# Designing a helical minibinder against a chalcone-flavonone isomerase family protein

The target was a chalcone-flavonone isomerase family protein from flowering plants (Magnoliopsida), and the sequence used may represent one domain of it.

Target sequence: MGSETETVTVEGIPFPAEITVGNPLSLLANGITDIEIHFLQIKYNAIGIYLHNNHALLHHLQSWKGKTADELLGDDAFFQALVSAPVEKLFRVVVIKEIKGSQYGVQLESSVRDRLVAADKYDDEEEEVLEKVAEFFQSKYFKPSSVITFHFPATPGAAEISFATEGKDEAKMRVDNENVAAMIQKWYLGGESAASPTTVQSLADRFAALLSAAA

At one end of the site, the target's strands and loops presented Ile35, Ile37, Leu40, Ile42, Tyr44, Lys97 and Ile99. The middle was a helical stretch from Gln103 to Val117, carrying both positive and negative charges. At the other end, Tyr122 lay among the acidic Asp123, Asp124, Glu127 and Glu131.

Starting binder sequence: NSEVERKIRRARKILEEILRELKEELDEAVENAGGDEDAIMEAYWEYAYYRRNAKRPFYRLVRKLRRQ

Predicted complex (target, then binder):
Amino acid sequence: MGSETETVTVEGIPFPAEITVGNPLSLLANGITDIEIHFLQIKYNAIGIYLHNNHALLHHLQSWKGKTADELLGDDAFFQALVSAPVEKLFRVVVIKEIKGSQYGVQLESSVRDRLVAADKYDDEEEEVLEKVAEFFQSKYFKPSSVITFHFPATPGAAEISFATEGKDEAKMRVDNENVAAMIQKWYLGGESAASPTTVQSLADRFAALLSAAA
Amino acid sequence: NSEVERKIRRARKILEEILRELKEELDEAVENAGGDEDAIMEAYWEYAYYRRNAKRPFYRLVRKLRRQ
């Protein structure tokens, strides 16, 4: 029934080409999260970005039709438009190298907080929700092949984070703040200091092709 | 107001100095690790932890001062 699906392999990890939650979501970009320091590269996560690839998405992005991948890559407004697109999204993050969930949580918290502050949207409500997100990860141990899923419905305010690891029931939390949810999206979808430059490149390449074909 | 902005500038200067010192400590630890991957990553995670802890109270202070 669902076992013949196409997959894309990232660092030896299979990602289905489509995931259905509410809508069928297409894998539109992939990449890795790594840390590069003193000629050392340590790959932590493989990433798949799934979006509902529909008319609403392409219409929302129509201003970028005809742009090359390089032009999209250098355009922060394009990535902001991806975040604001009124379509269902899912980010699938599969652990490559085991780490403590607290280590991931610190990176997420710092990056999302910086984005909230830069957007002048960091208030008590955002701080409270962001601390809950960091706390959600603090108790987790990220075994290889564990999966973090970020799910964003087409309408804002109902984002969800889940964590699945061998031998334990899936853990879930709601992200009850639109600004926090948006900046988690921005951390993965684009901008300077994004979680995964390779994923951002993949997004630019894919949307250059998609928007060109949508003529 | 000018008093609020002066307090924020002073706090930012302190934060920047702390962040600079943390980065220097990371760079030294990485140099001293001699290519030891585990030691480098331990230094990196320690740096990330203290960096977050330095920035968080600063952003709280700025927001509090500007709301008054």

This 68-residue binder met the target mainly through its second helix. All structures and all effects on binding were computed, not measured. Each mutant was made from, and compared with, the best design up to that point, called the reference.

## The hydrophobic strands and the central helix

Met41→Tyr, in the binder's second helix, was predicted to diminish binding sharply. Methionine had rested against target Ile35, Ile42 and Tyr44. Tyrosine kept only the last of these, reaching instead to Lys97, Ile99 and Gln103, with a hydrogen bond to the glutamine. Nearby, binder Ile40 lost target Leu40, and binder Tyr44 lost its hydrogen bond to target Gln107. The rigid, bulkier ring probably fitted the strand surface less well than flexible methionine.

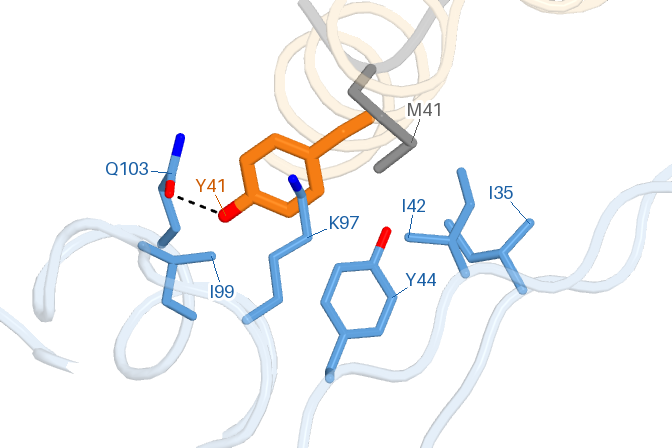
Met41→Tyr with target Ile35, Ile42, Tyr44, Lys97, Ile99 and Gln103, showing the old side chain in gray, the new one in orange and target residues in blue. Throughout, dashed lines are the polar contacts of just the one model drawn; the discussion ignores those that don't recur across predictions.

With Tyr59→Leu, farther along the same helix, the modelled interface deteriorated. Leucine still touched target Arg113 and Val117, but gave up the tyrosine's contact with Tyr122 and its hydrogen bond to Asp114. Both the reach of the ring and its hydroxyl may have mattered on this partly polar surface.

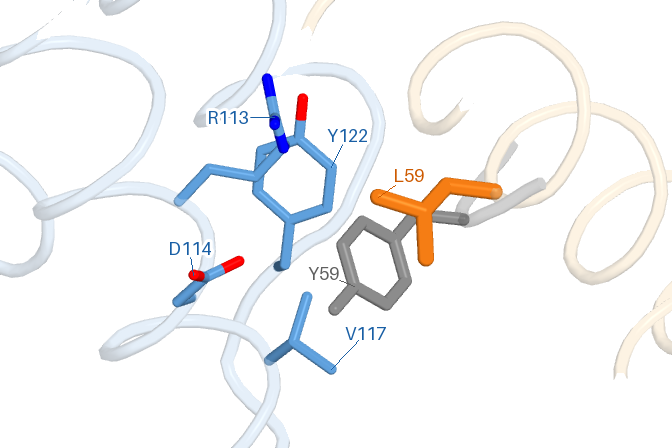
Tyr59→Leu with target Arg113, Asp114, Val117 and Tyr122.

Ile40→Glu was predicted to be highly damaging. Isoleucine had leaned on target Leu40, whereas glutamate only grazed Ile37 and Leu40. These hydrocarbon side chains offer a carboxylate nothing in return for lost water, which likely explained the penalty.

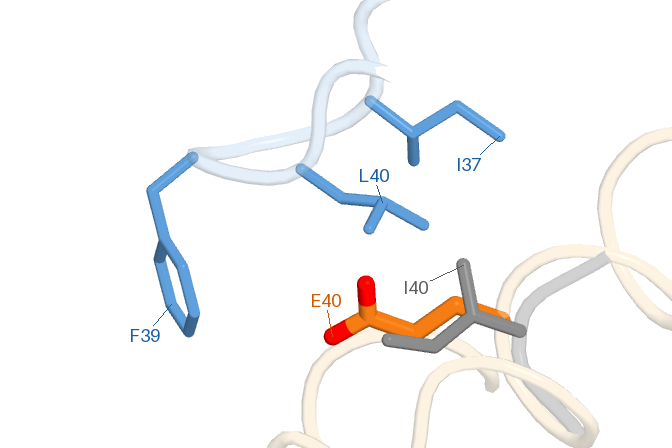
Ile40→Glu beside target Ile37, Phe39 and Leu40.

Trp45→Arg was predicted to be tolerated, without displacing the reference. Tryptophan had covered target Ile35, Tyr44, Gln103 and Gln107, of which arginine retained only Gln103. Binder Ile40 and Tyr44 also lost their respective links to target Leu40 and Gln107. Gains elsewhere may have compensated: binder Glu37 formed a salt bridge with target Lys97, and binder Arg63 met target Tyr122 and hydrogen-bonded to it.

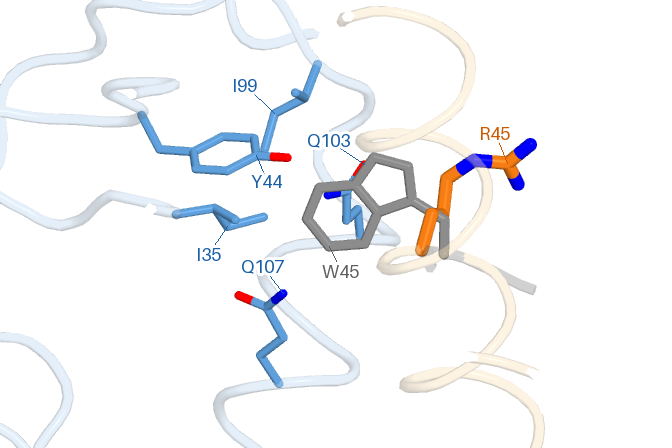
Trp45→Arg with target Ile35, Tyr44, Ile99, Gln103 and Gln107.

The binder mutation Tyr44→Phe was predicted to boost binding, and this mutant became the reference. Tyrosine had touched target Ile35 and hydrogen-bonded to Gln107, while phenylalanine nestled against Ile35, Ile37 and Gln107. A fully nonpolar ring plausibly suited the isoleucines well enough to outweigh the hydrogen bond. More distant contacts shifted too: binder Arg52 gained target Ser110, binder Arg63 gained target Tyr122, and binder Arg60 lost its salt bridges to target Glu127 and Glu131.

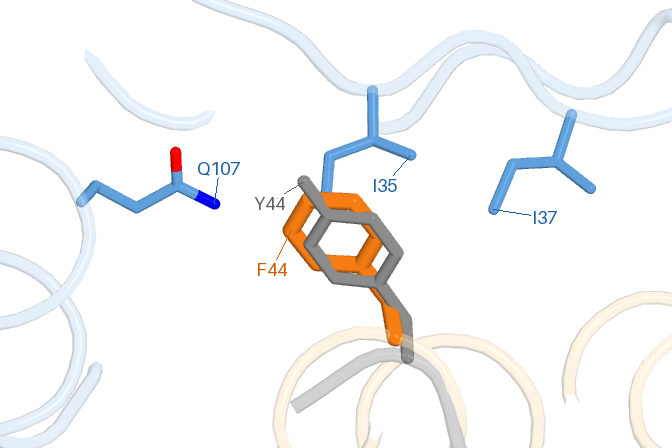
Tyr44→Phe with target Ile35, Ile37 and Gln107.

## The strand edge and the acidic loop

Glu37→Asp, made with Phe44 in place, left predicted binding about the same and was not kept. Glutamate had lain against target Leu40 and Ile42, but the shorter aspartate merely brushed Leu40. Binder Arg60 meanwhile recovered its bridges to target Glu127 and Glu131, so the lost packing was either minor or offset.

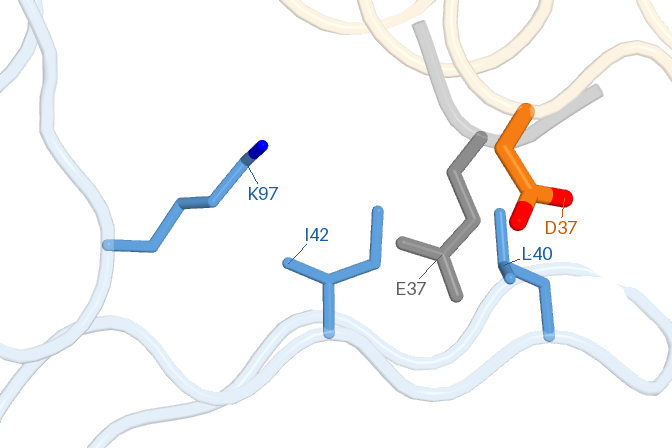
Glu37→Asp near target Leu40, Ile42 and Lys97.

Arg63→Met, near the binder's C-terminus, was predicted to be advantageous and joined Phe44 in the reference. Methionine preserved the packing against target Tyr122 and Asp123 while surrendering salt bridges to Asp123 and Asp124. Binder Arg56 switched its pairing from target Glu109 to Glu127 and Glu131. Binder Phe44 lost target Ile37, and binder Arg52 lost its packing against target Glu109 and came near Arg113. Exposed salt bridges often contribute little, so nonpolar contact with the loop may have been worth more, although the rearrangement could also have helped.

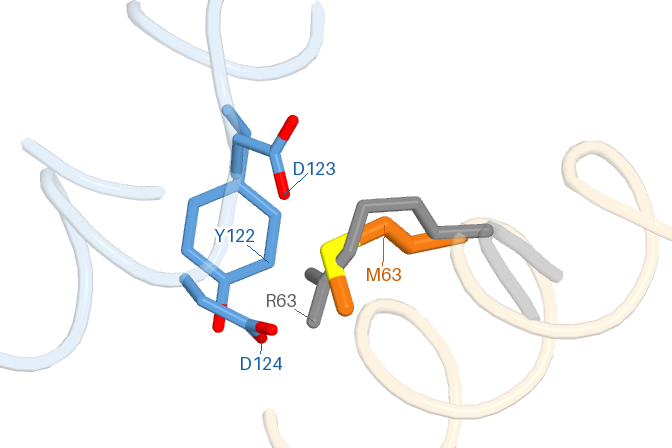
Arg63→Met with target Tyr122, Asp123 and Asp124.

Ile40→Val was predicted to be neutral, and isoleucine stayed. In this reference, isoleucine only skimmed target Ile37 and Leu40, whereas valine settled against Leu40 and Ile42. Together with the glutamate mutant, this suggested that nonpolar character mattered more here than exact size.

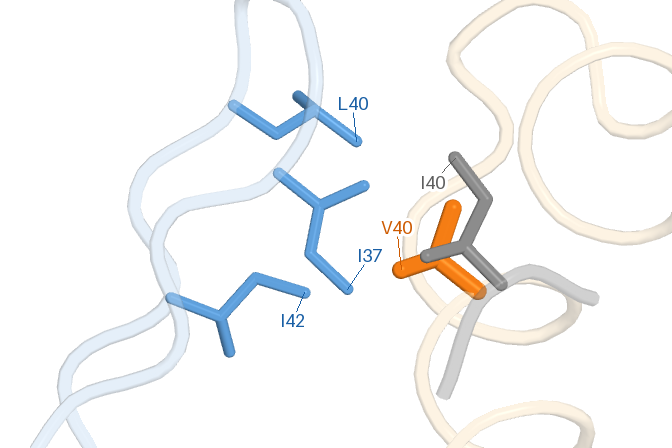
Ile40→Val with target Ile37, Leu40 and Ile42.

After Arg60→Leu, the modelled interface was about as good as before, and the reference was unchanged. Leucine maintained the arginine's packing against target Tyr122 and Glu127 without its salt bridge to Asp124. The hydrocarbon portion of arginine therefore appeared to do much of the work.

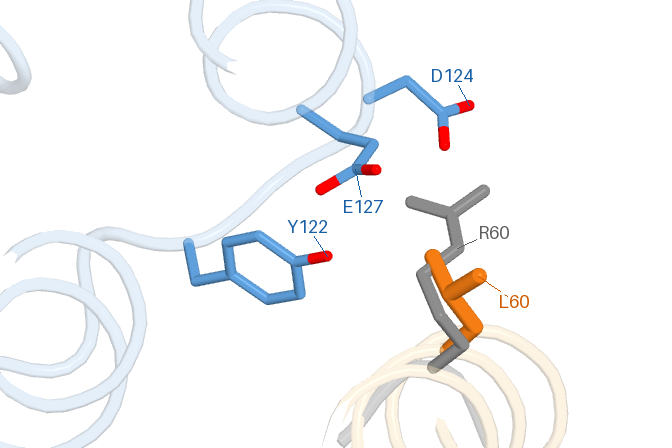
Arg60→Leu with target Tyr122, Asp124 and Glu127.

## The charged helix face and the acidic patch

Arg52→Glu, midway along the binder's second helix, was predicted to diminish binding greatly. Arginine had contacted target Val106 and Ser110 and paired with Glu109, despite lying near Arg113. Glutamate reversed those relationships, pairing with Arg113 but sitting close to Glu109. It also hydrogen-bonded to Ser110 and lost Val106, while binder Arg56 exchanged target Glu131 for Glu109. Repulsion from Glu109 and reduced packing probably outweighed the new polar contacts.

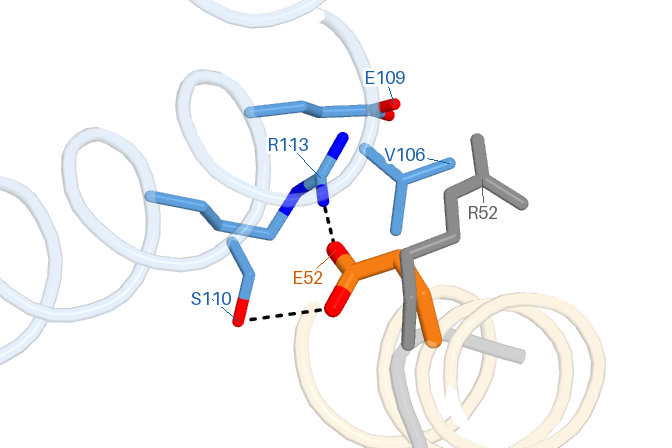
Arg52→Glu with target Val106, Glu109, Ser110 and Arg113.

The neighbouring mutation Arg51→Gln was predicted to be tolerated but was not carried forward. Neither side chain held a steady contact with the target, which fitted the lack of effect. Binder Arg52 simply shifted some packing from target Val106 to Glu109.

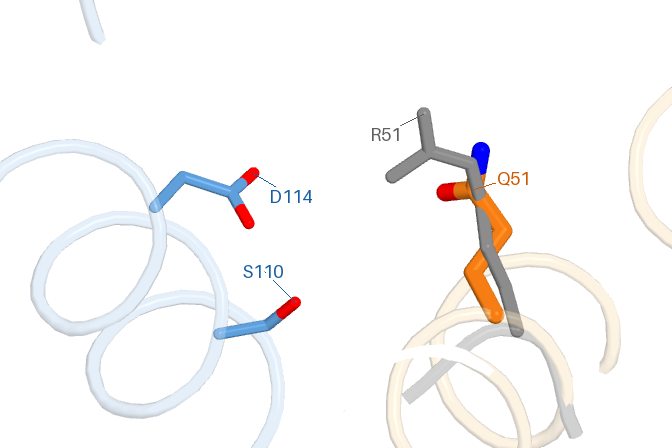
Arg51→Gln with target Ser110 and Asp114.

With Arg60→Gly, the modelled interface deteriorated severely. Arginine's packing against target Tyr122 and Glu127 and its bridge to Asp124 gave way to a faint touch on Tyr122. Since leucine had managed without the charge, the likely causes were the missing side-chain bulk and glycine's tendency to destabilize helices.

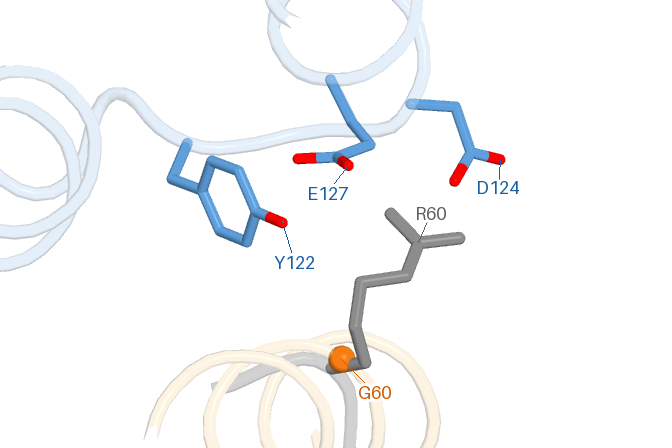
Arg60→Gly with target Tyr122, Asp124 and Glu127.

Met63→Lys was predicted to be damaging. Like methionine, lysine lay against target Tyr122 and Asp123, and it added a salt bridge to Asp124. Among other shifts, binder Arg56 left target Glu127 and Glu131 for Glu109, and binder Arg60 paired with target Glu127. Both positive residues tried at position 63 thus fared worse than methionine, perhaps because they favored a poorer arrangement of the surrounding salt bridges.

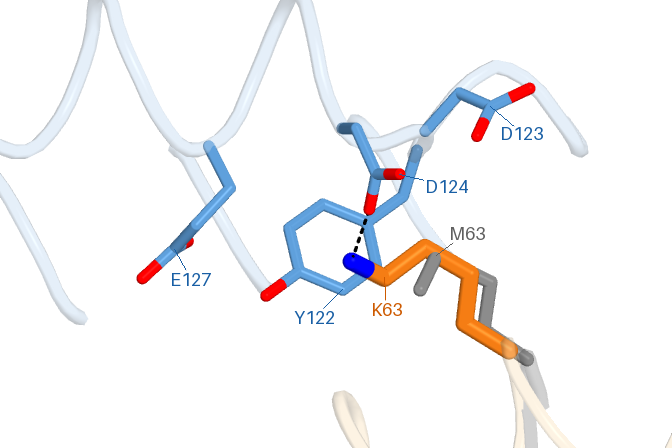
Met63→Lys with target Tyr122, Asp123, Asp124 and Glu127.

Arg56→Asp was predicted to diminish binding by a large margin. Arginine had lain against target Arg113, despite their like charges, while bridging to Glu127 and Glu131. Aspartate paired with Arg113 alone. Binder Arg60 took over the two glutamates at the expense of target Asp124, and binder Arg52 lost target Ser110. As at position 52, satisfying one target arginine seemed a poor trade in largely acidic surroundings.

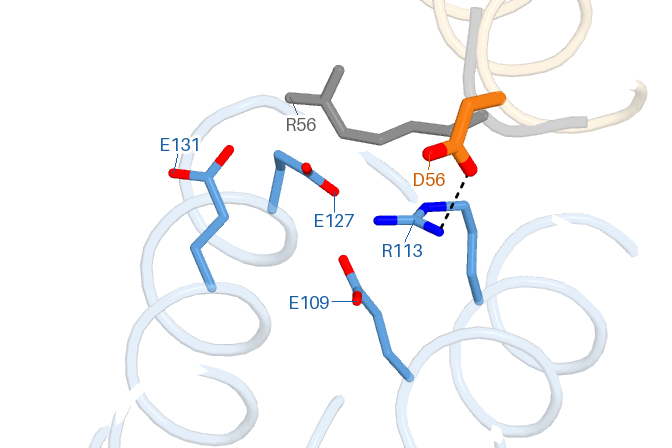
Arg56→Asp with target Glu109, Arg113, Glu127 and Glu131.

## The interface rim and the binder's first helix

The modelled interface improved with Ala48→Glu, in the second helix, and the reference now carried Phe44, Glu48 and Met63. Both alanine and glutamate made only glancing contact with target Val106 and Gln107, so direct contacts did not explain the gain. The effect may have come through binder Arg52, one helical turn away, which gained packing against target Glu109 and no longer sat close to Arg113.

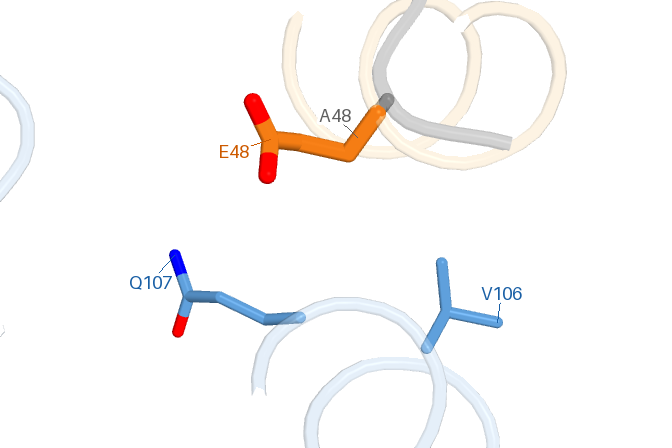
Ala48→Glu with target Val106 and Gln107.

Glu37→Asp, repeated on this new reference, was again predicted to be tolerated and was not adopted. Both side chains rested on target Ile42, suggesting that the length of the acid mattered little.

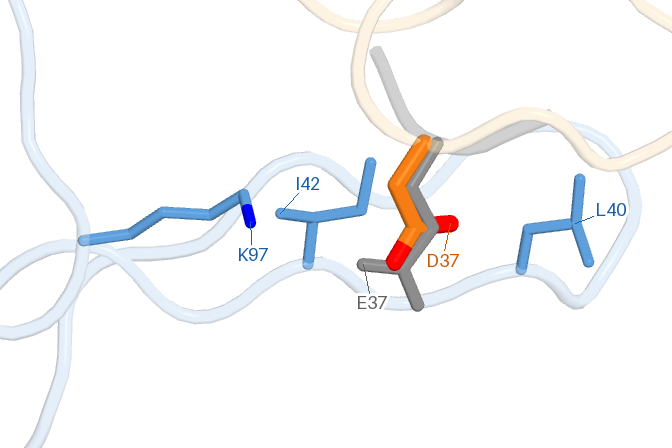
Glu37→Asp with target Leu40, Ile42 and Lys97.

Arg9→Gly, in the binder's first helix, made little difference to predicted binding, and the reference stood. Neither residue had a lasting contact with the target, which may be why glycine was accepted here but not at position 60.

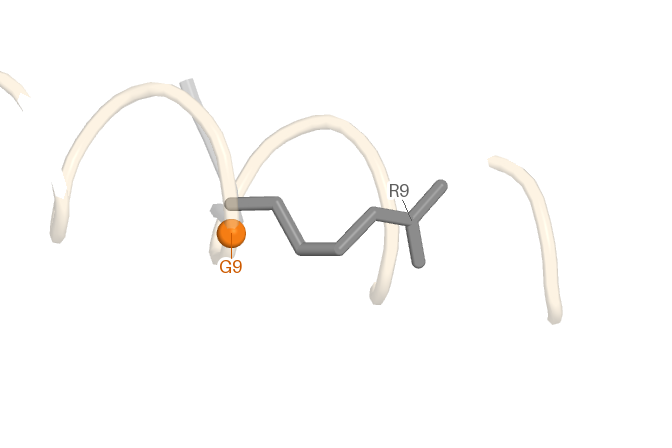
Arg9→Gly, with no target residue near enough to be drawn.

## The interface as a whole

The best design was Tyr44→Phe/Ala48→Glu/Arg63→Met. It was predicted to bind far better than the starting binder, and its interface was modelled with confidence.

Final binder sequence: NSEVERKIRRARKILEEILRELKEELDEAVENAGGDEDAIMEAFWEYEYYRRNAKRPFYRLVMKLRRQ

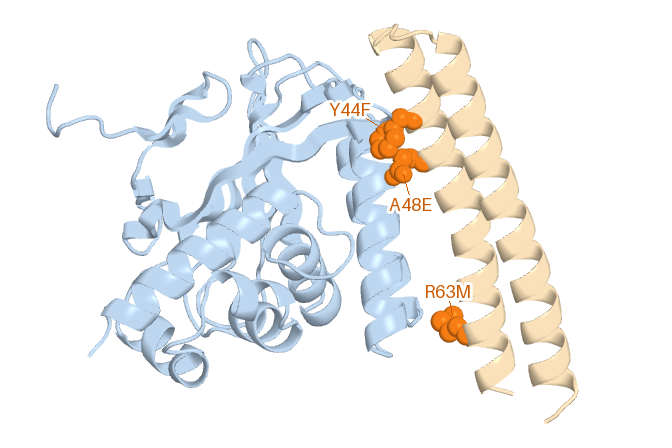
The final complex, with the target in pale blue, the binder in pale orange and the side chains that differ from the start as orange spheres.

Against the target's strands, the predictions favored nonpolar binder residues: isoleucine or valine at 40, methionine at 41 and phenylalanine at 44. Binder Trp45 made broad contact but could be replaced by arginine, and position 37 accepted either acid.

Along the target's central helix and acidic patch, they favored binder arginines at 52 and 56 within reach of target glutamates, glutamate over alanine at 48, and tyrosine at 59 for both packing and hydrogen bonding. Beside target Tyr122, they favored a substantial side chain at 60, either arginine or leucine, and methionine at 63. Binder Lys55 and Arg67 formed salt bridges to target aspartates, although neither was varied.

The predictions argued against tyrosine at 41, leucine at 59, glycine at 60, a positive charge at 63, and acidic residues at 40, 52 or 56, even where the new side chain gained a salt bridge or hydrogen bond.